# Substitutions in an antibody Fv against the Dnt WIF domain

The starting design was an antibody Fv set against the WIF domain of the Drosophila melanogaster tyrosine-protein kinase Dnt. Every structure and binding effect here was computed, not measured.

Target: VFLNPVEVMRLLGVSAEVYYVREGHINNYALNFIVPVPANVKDISFTWQSLAGRGLPYSINVVSSDQEVLPRPAINVSHSGEIPTTIQTWSIALKCSGLKAAEVDVTVSLEVVLNRSLNNVTHLVFRRKKIC

Starting Fv: VH: QVQLVQSGAEVKKPGSSVKVSCKASGYTFDEYPIHWVRQAPGQGLEWIGVILLFLDITAYNQKFKGRATITADKSTSTAYMELSSLRSEDTAVYYCARDRLPYYSYYHALGVWGQGTLVTVSS VL: QIQLTQSPSSLSASVGDRVTITCSASSSVSYLYWYQQKPGKAPKAWIYKTSNLASGVPSRFSGSGSGTDYTLTISSLQPEDFATYYCQQDYRIHYTFGGGTKVEIK

Computed backbone of the complex, before any changes:
Amino acid sequence: VFLNPVEVMRLLGVSAEVYYVREGHINNYALNFIVPVPANVKDISFTWQSLAGRGLPYSINVVSSDQEVLPRPAINVSHSGEIPTTIQTWSIALKCSGLKAAEVDVTVSLEVVLNRSLNNVTHLVFRRKKIC
Amino acid sequence: QVQLVQSGAEVKKPGSSVKVSCKASGYTFDEYPIHWVRQAPGQGLEWIGVILLFLDITAYNQKFKGRATITADKSTSTAYMELSSLRSEDTAVYYCARDRLPYYSYYHALGVWGQGTLVTVSS
Amino acid sequence: QIQLTQSPSSLSASVGDRVTITCSASSSVSYLYWYQQKPGKAPKAWIYKTSNLASGVPSRFSGSGSGTDYTLTISSLQPEDFATYYCQQDYRIHYTFGGGTKVEIK
């Protein structure tokens, strides 16, 4: 799971990739970094690919800390399914209600099952601060 | 106590390069961004760039891209800023500064400043 | 990218005066920060997140604003307040400073 260069440019203003997980290695600094989402950026995206030779079961949950200001973030993939073996980019719409200006914490929780019989489940939490 | 201590003043010829050091102490070095800011005599503050040690990412003011290089040595808790192809208008005090809060917080500002390094470019 | 225009570039005022400094951004920004700098010294963080006073900053200072227009106000100017004040924005991880406002004794 990573942010592709287009997304990093939108959020951080640099040409780079930010990997949360790369070749089985988790970058905890990247996960704990609260990524700012400016008012004019209306969605955030992630890029993923299974390198296991098969799809990997996942579940996604997205939580807004203030439903009045930022109701119901919408994702453009199923909340559960399989991470494909081909590269895919998906997004979360962050539509402010327009009722009140505030900053809102957006937490994206991704659970990936690596081996169910060994209870090998990876929990990834991505942190965003949406300006409304 | 948190400190940023910079290398001493330098006099340089046009066309040369300068490398200013910034030694950090009193905190966990790779948890905070380090910025570089300069101030020409009688002028305002000018942001040069930042290093995010926790992500190994650097970003630069476009004015300095191609001439400025920001690096760090985590083993010595020291950041560096190198400016190449110096001109007389690069004469300034160069500051390193740390964000007020670490990478897992928001609402930053440049909360800790080095003492400044005067770089004079003259022929 | 984003430019910050401070106004005025300098002002002269007497102790006890109410002083207002403005900072205008070329496009909407999320937060604005203010710094105080005295001659020969490094700047000090003064106000963060538009309106929050840094530790040790007297309550006579206040900050306000949103979108493109921001202000720093000193309700009753004191002798130690004569300095240059800079605004700064952080958009993404890029910082931009305003040109500064020098507050001088009248």

Numbering is sequential along each chain. Heavy-chain CDR-H2 and CDR-H3 covered the target's aromatic Tyr29 and Phe33. Light-chain CDR-L3 lay against the target helix and loop spanning Met9 to Gly13, while both chains offered polar groups to Glu103 on a target strand.

## Step 1: light-chain R92K and H94R

In CDR-L3, Arg92 hydrogen-bonded to the target backbone at Met9 and Arg10 and lay along Leu11 to Gly13, while His94 touched target Gly13. Under these substitutions, predicted affinity moved downward. No reliable pose emerged, so although lysine lacks arginine's branched hydrogen-bonding head, the cause stayed uncertain.

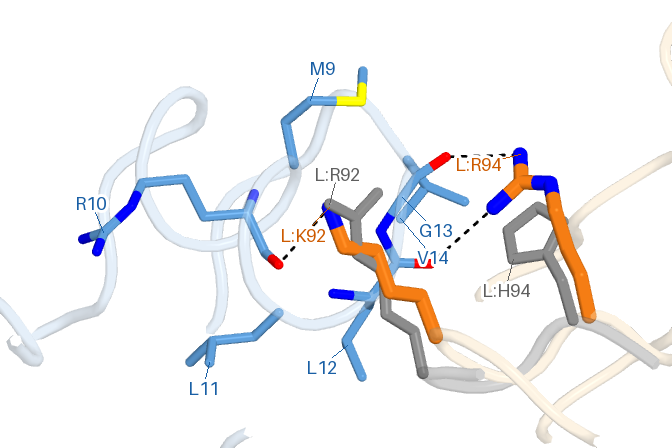
Light-chain R92K and H94R beside target Met9 to Val14, with old side chains gray, new ones orange and target residues blue. Throughout, dashed lines are the polar contacts of just the one model drawn; the description keeps to bonds found in a majority of the models.

## Step 2: heavy-chain Y106Q and light-chain R92E

CDR-H3 Tyr106 rested on target Lys129, and light-chain Arg92 held the helix backbone. With this pair included, the binder was predicted to underperform the incumbent. Its placement was uncertain, but glutamate's inability to donate hydrogen bonds to backbone carbonyls may have contributed.

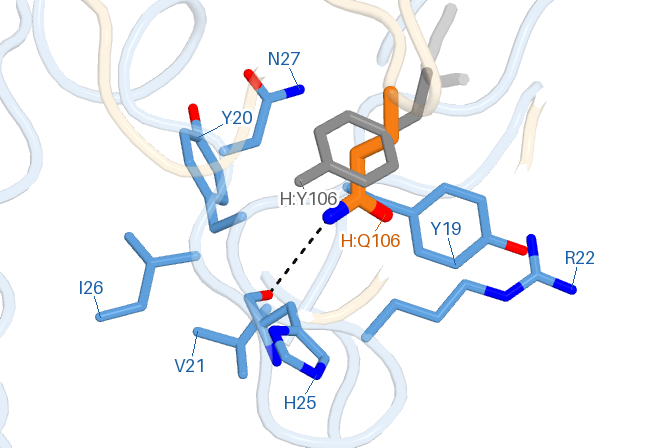
Heavy-chain Y106Q near target Tyr19 to Arg22, with the old binder overlaid on the new pose.

## Step 3: heavy-chain Y104S and light-chain R92G

CDR-H3 Tyr104 only grazed target Asn32, Ile34 and Arg127, whereas light-chain Arg92 bonded to the helix. Upon shortening both, the complex was predicted to form less readily. Without a dependable structure, lost side-chain surface was only a plausible cause.

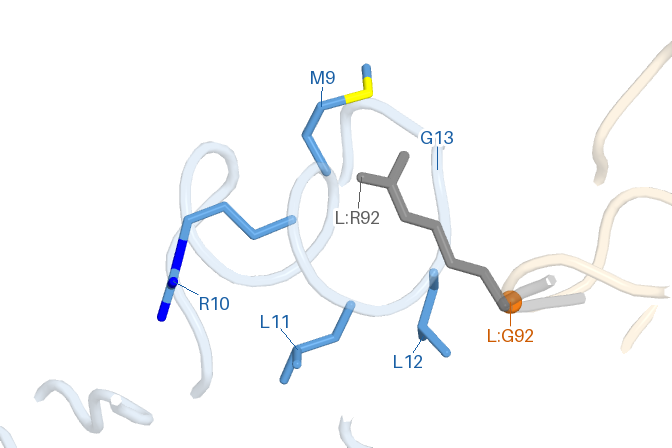
Light-chain R92G beside target Met9 to Gly13.

## Step 4: heavy-chain A59L and light-chain R92Q

CDR-H2 Ala59 brushed target Val14, near the stretch held by light-chain Arg92. Under these substitutions, computed affinity fell sharply. The model settled on no clear arrangement, leaving both crowding by leucine and the loss of arginine as candidates.

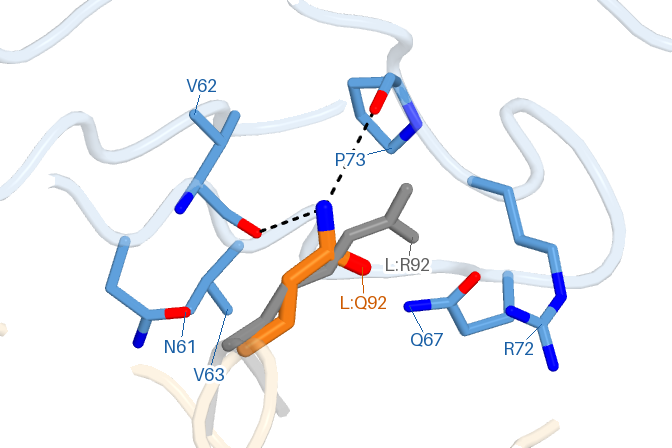
Light-chain R92Q near target Asn61 to Val63, with the old binder overlaid on the new pose.

## Step 5: heavy-chain Y103D and light-chain I93L

CDR-H3 Tyr103 nestled against target Tyr29, Asn32 and Phe33, and CDR-L3 Ile93 against target Leu12. As long as both substitutions were present, the binder was expected to trail the incumbent. The pose was unresolved, though a small charged aspartate probably suited that aromatic patch poorly.

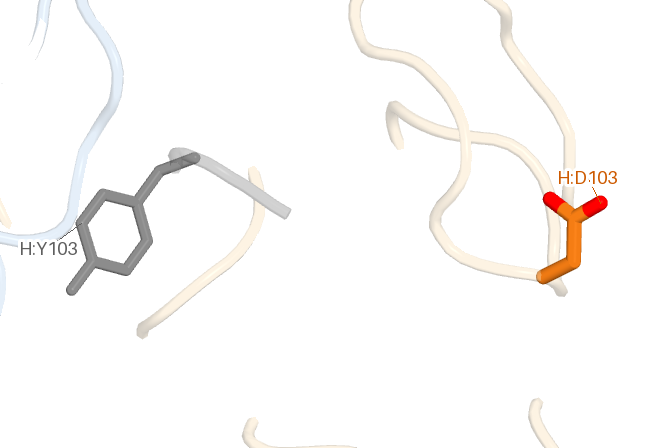
Heavy-chain Y103D, with the old binder overlaid on the new pose.

## Step 6: light-chain S30Y and R92G

CDR-L1 Ser30 touched target Ile131, and light-chain Arg92 reached the helix backbone. Upon this change, the modelled complex formed less readily. No trustworthy geometry separated the effect of the added ring from that of glycine, which removes a side chain and can loosen a loop.

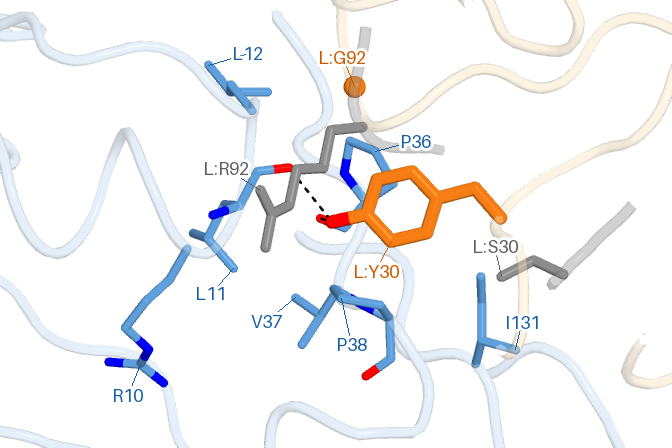
Light-chain S30Y and R92G with target Arg10 to Leu12, Pro36 to Pro38 and Ile131.

## Step 7: heavy-chain I57W and light-chain S30W

CDR-H2 Ile57 skimmed target Val14 and Val18, while light-chain Ser30 met target Ile131. Under the two tryptophans, predicted affinity dropped steeply. Either ring may have been too bulky, but there was no firm pose to check.

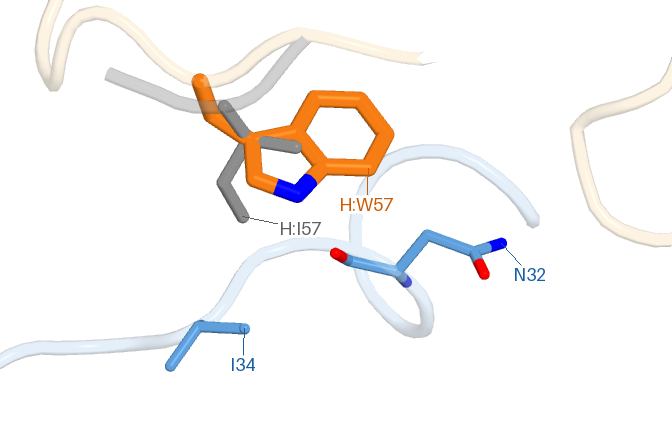
Heavy-chain I57W near target Asn32 and Ile34, with the old binder overlaid on the new pose.

## Step 8: light-chain R92Q and H94N

Light-chain Arg92 and His94 together spanned target Met9 to Gly13. With both replaced by amides, the binder was predicted to track the incumbent closely, and the pair was not kept.

Gln92 bonded to the target's Arg10 backbone and touched Leu12, while Asn94 bonded to its Gly13 backbone. The heavy chain gained packing against target Tyr29 and Val14, but its Tyr107 lost a hydrogen bond to target Glu103. Neutral donors could apparently serve here, which cast suspicion on A59L in step 4.

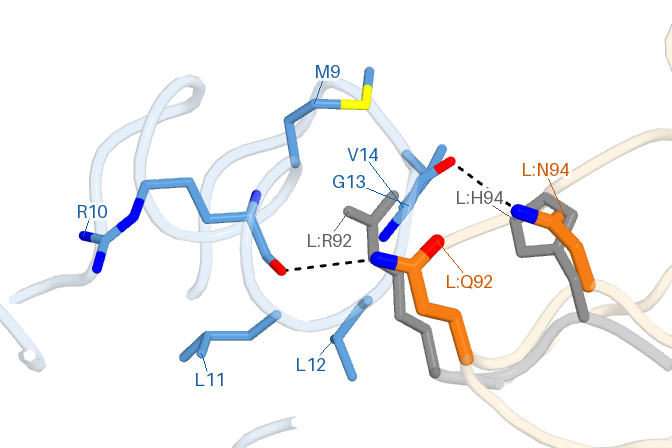
Light-chain R92Q and H94N beside target Met9 to Val14.

## Step 9: light-chain R92G and I93L

Both original residues leaned on target Leu12, with Arg92 also bonding to the helix. Upon substitution, the complex was predicted to form far less readily. No pose was convincing, but every pair containing R92G had lost ground, suggesting that this position needed a side chain.

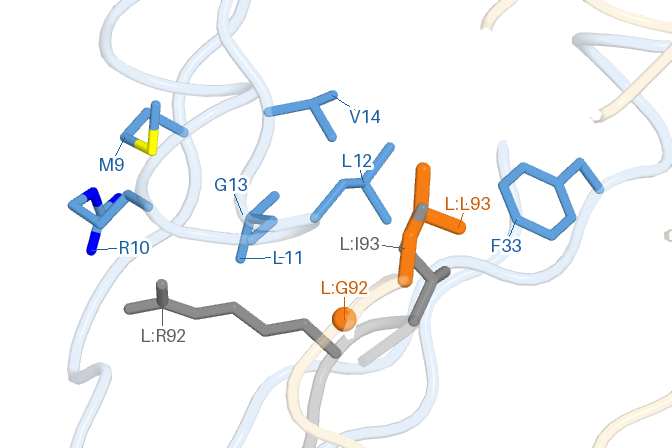
Light-chain R92G and I93L with target Met9 to Val14 and Phe33.

## Step 10: light-chain S30D and Y31V

In CDR-L1, Ser30 touched target Ile131, and Tyr31 packed against and hydrogen-bonded to target Glu103. Under this pair, computed affinity declined. The structure was uncertain, but adding an acid near Glu103 while removing a donor was probably unfavorable.

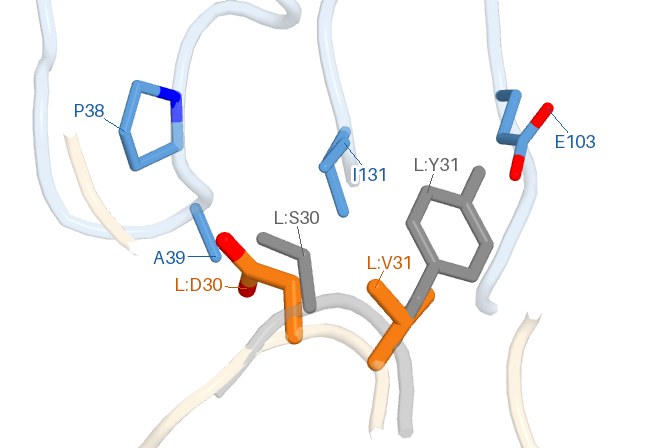
Light-chain S30D and Y31V with target Pro38, Glu103 and Ile131.

## Step 11: light-chain Y31R and Y91K

Light-chain Tyr31 bonded to target Glu103, while CDR-L3 Tyr91 sat on target Pro38 and hydrogen-bonded to Asn40. With both substitutions included, the binder was predicted to outbind the incumbent by a wide margin, and it took over.

Arg31 formed a salt bridge with target Glu103, whereas Lys91 found no lasting partner. Light-chain Ser30 also gained a hydrogen bond to Glu103, and heavy-chain Tyr104 gained a backbone hydrogen bond with target Arg127. Charge pairing seemed the likeliest explanation, although neither substitution was tested alone.

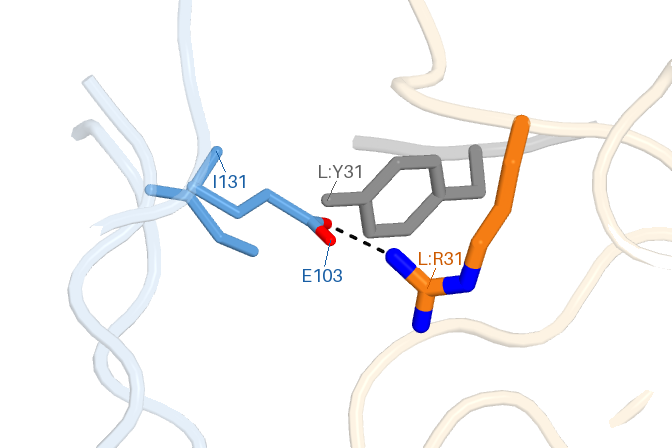
Light-chain Y31R with target Glu103 and Ile131.

## Step 12: heavy-chain I34M and L55F

CDR-H1 Ile34 had no consistent target contact, while CDR-H2 Leu55 fitted against target Ala30 and Phe33. Upon these substitutions, the modelled complex formed much less readily. With no reliable pose, an oversized phenylalanine could not be distinguished from disturbed packing within the Fv.

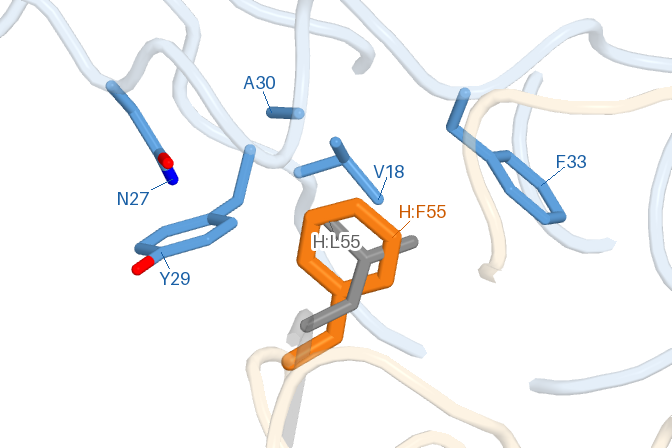
Heavy-chain L55F with target Tyr29, Ala30 and Phe33.

## Step 13: heavy-chain L55I and S105L

Heavy-chain Leu55 met target Ala30 and Phe33, and CDR-H3 Ser105 scarcely reached target Ile34. Under this pair, predicted affinity plunged. Placement was again unclear. Both replacements of Leu55 had accompanied large losses, suggesting that its shape mattered, though the partner substitutions could have been responsible.

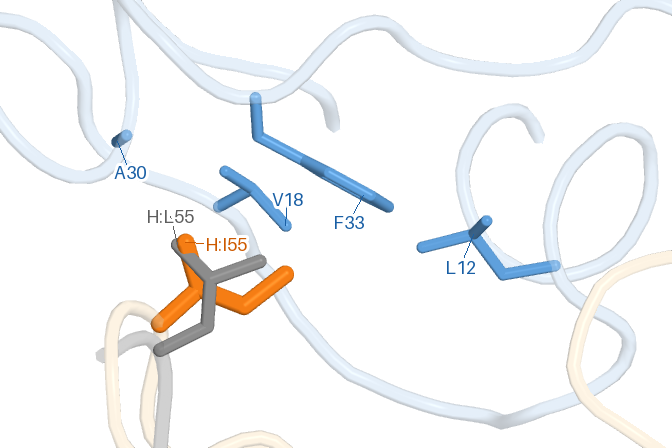
Heavy-chain L55I with target Leu12, Val18, Ala30 and Phe33.

## Step 14: light-chain S30Y and K91Y

Light-chain Ser30 now bonded to target Glu103, while Lys91, here reverted to tyrosine, held nothing steadily. Carrying both substitutions, the binder was expected to outbind the incumbent, and replaced it.

Tyr30 spread over target Ala101, Glu103 and Ile131 and hydrogen-bonded to the Cys132 backbone. Tyr91 regained target Pro38, and heavy-chain Tyr106 bonded to target Glu103. Broader aromatic packing probably helped, so the loss in step 6 may have reflected R92G or the absence of Arg31.

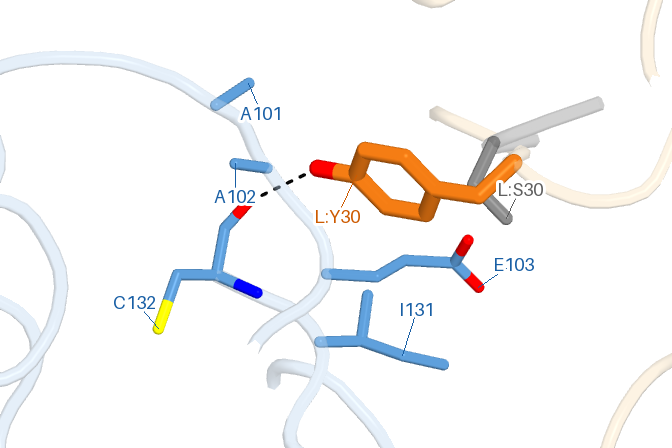
Light-chain S30Y with target Ala101, Glu103, Ile131 and Cys132.

## Step 15: heavy-chain T58Y and light-chain Y91L

CDR-H2 Thr58 grazed target Val14, and light-chain Tyr91 covered target Pro38. Upon substitution, the complex was predicted to form about as readily, so the incumbent stayed.

Tyr58 remained peripheral, and Leu91 made no stable contact. Light-chain Arg92 traded target Arg10 and Leu11 for Phe33, Pro36 and the Ile34 backbone, while heavy-chain Tyr106 lost its bond to target Glu103. Gains and losses may have cancelled.

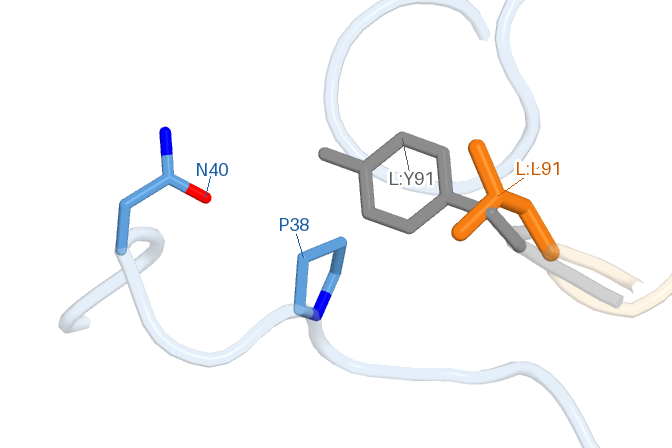
Light-chain Y91L with target Pro38 and Asn40.

## Step 16: light-chain I93L and H94R

In CDR-L3, Ile93 touched target Leu12 and His94 touched target Gly13. Under this pair, predicted affinity edged upward, giving a new incumbent.

Leu93 kept the Leu12 contact, and Arg94 hydrogen-bonded to the Gly13 backbone. That bond may have narrowly outweighed the losses: light-chain Arg92 released target Arg10 and Leu11, and heavy-chain Tyr106 its bond to target Glu103. Each substitution had earlier fared worse alongside a replacement of Arg92.

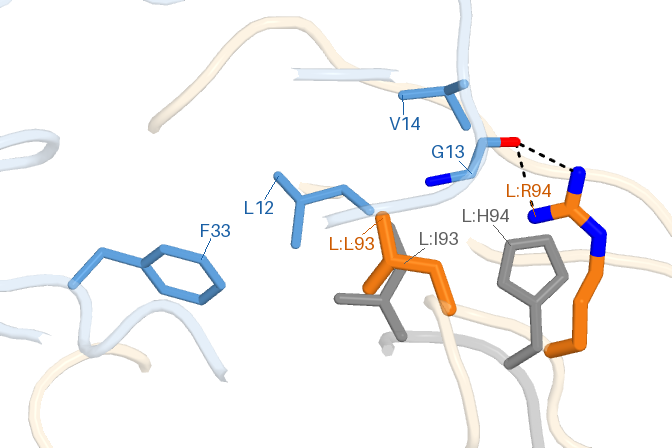
Light-chain I93L and H94R with target Leu12 to Val14 and Phe33.

## The resulting design

The best design came from step 16. It carried light-chain S30Y, Y31R, I93L and H94R, had a confidently modelled interface, and was predicted to bind far better than the start.

Final Fv: VH: QVQLVQSGAEVKKPGSSVKVSCKASGYTFDEYPIHWVRQAPGQGLEWIGVILLFLDITAYNQKFKGRATITADKSTSTAYMELSSLRSEDTAVYYCARDRLPYYSYYHALGVWGQGTLVTVSS VL: QIQLTQSPSSLSASVGDRVTITCSASSSVYRLYWYQQKPGKAPKAWIYKTSNLASGVPSRFSGSGSGTDYTLTISSLQPEDFATYYCQQDYRLRYTFGGGTKVEIK

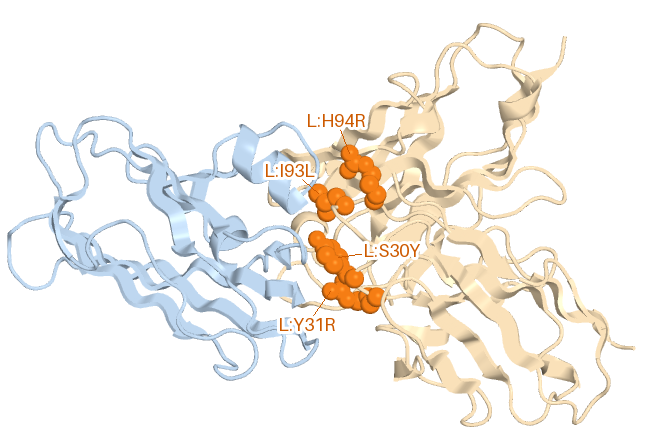
The whole final complex, with the target pale blue, the binder pale orange and side chains differing from the start as orange spheres.

## What this target wants

The predictions favored positive charge and hydrogen-bond donors around target Glu103, supplied by light-chain Arg31 and heavy-chain Tyr107. Nearby, they favored light-chain Tyr30, which finally lay across target Pro36, Pro38 and Ile131. Light-chain position 91 was more tolerant.

Along target Met9 to Gly13, they favored side chains that bond to backbone at light-chain positions 92 and 94, flanking an aliphatic residue at 93. Around target Tyr29 and Phe33, the best model retained hydrophobic packing from heavy-chain Phe54, Leu55 and Tyr103.

Because substitutions came in pairs, the cautions are tentative. The predictions disfavored designs with glycine, glutamate or lysine at light-chain 92, an acid at light-chain 30 or heavy-chain 103, a replacement for heavy-chain Leu55, or tryptophans at heavy-chain 57 and light-chain 30.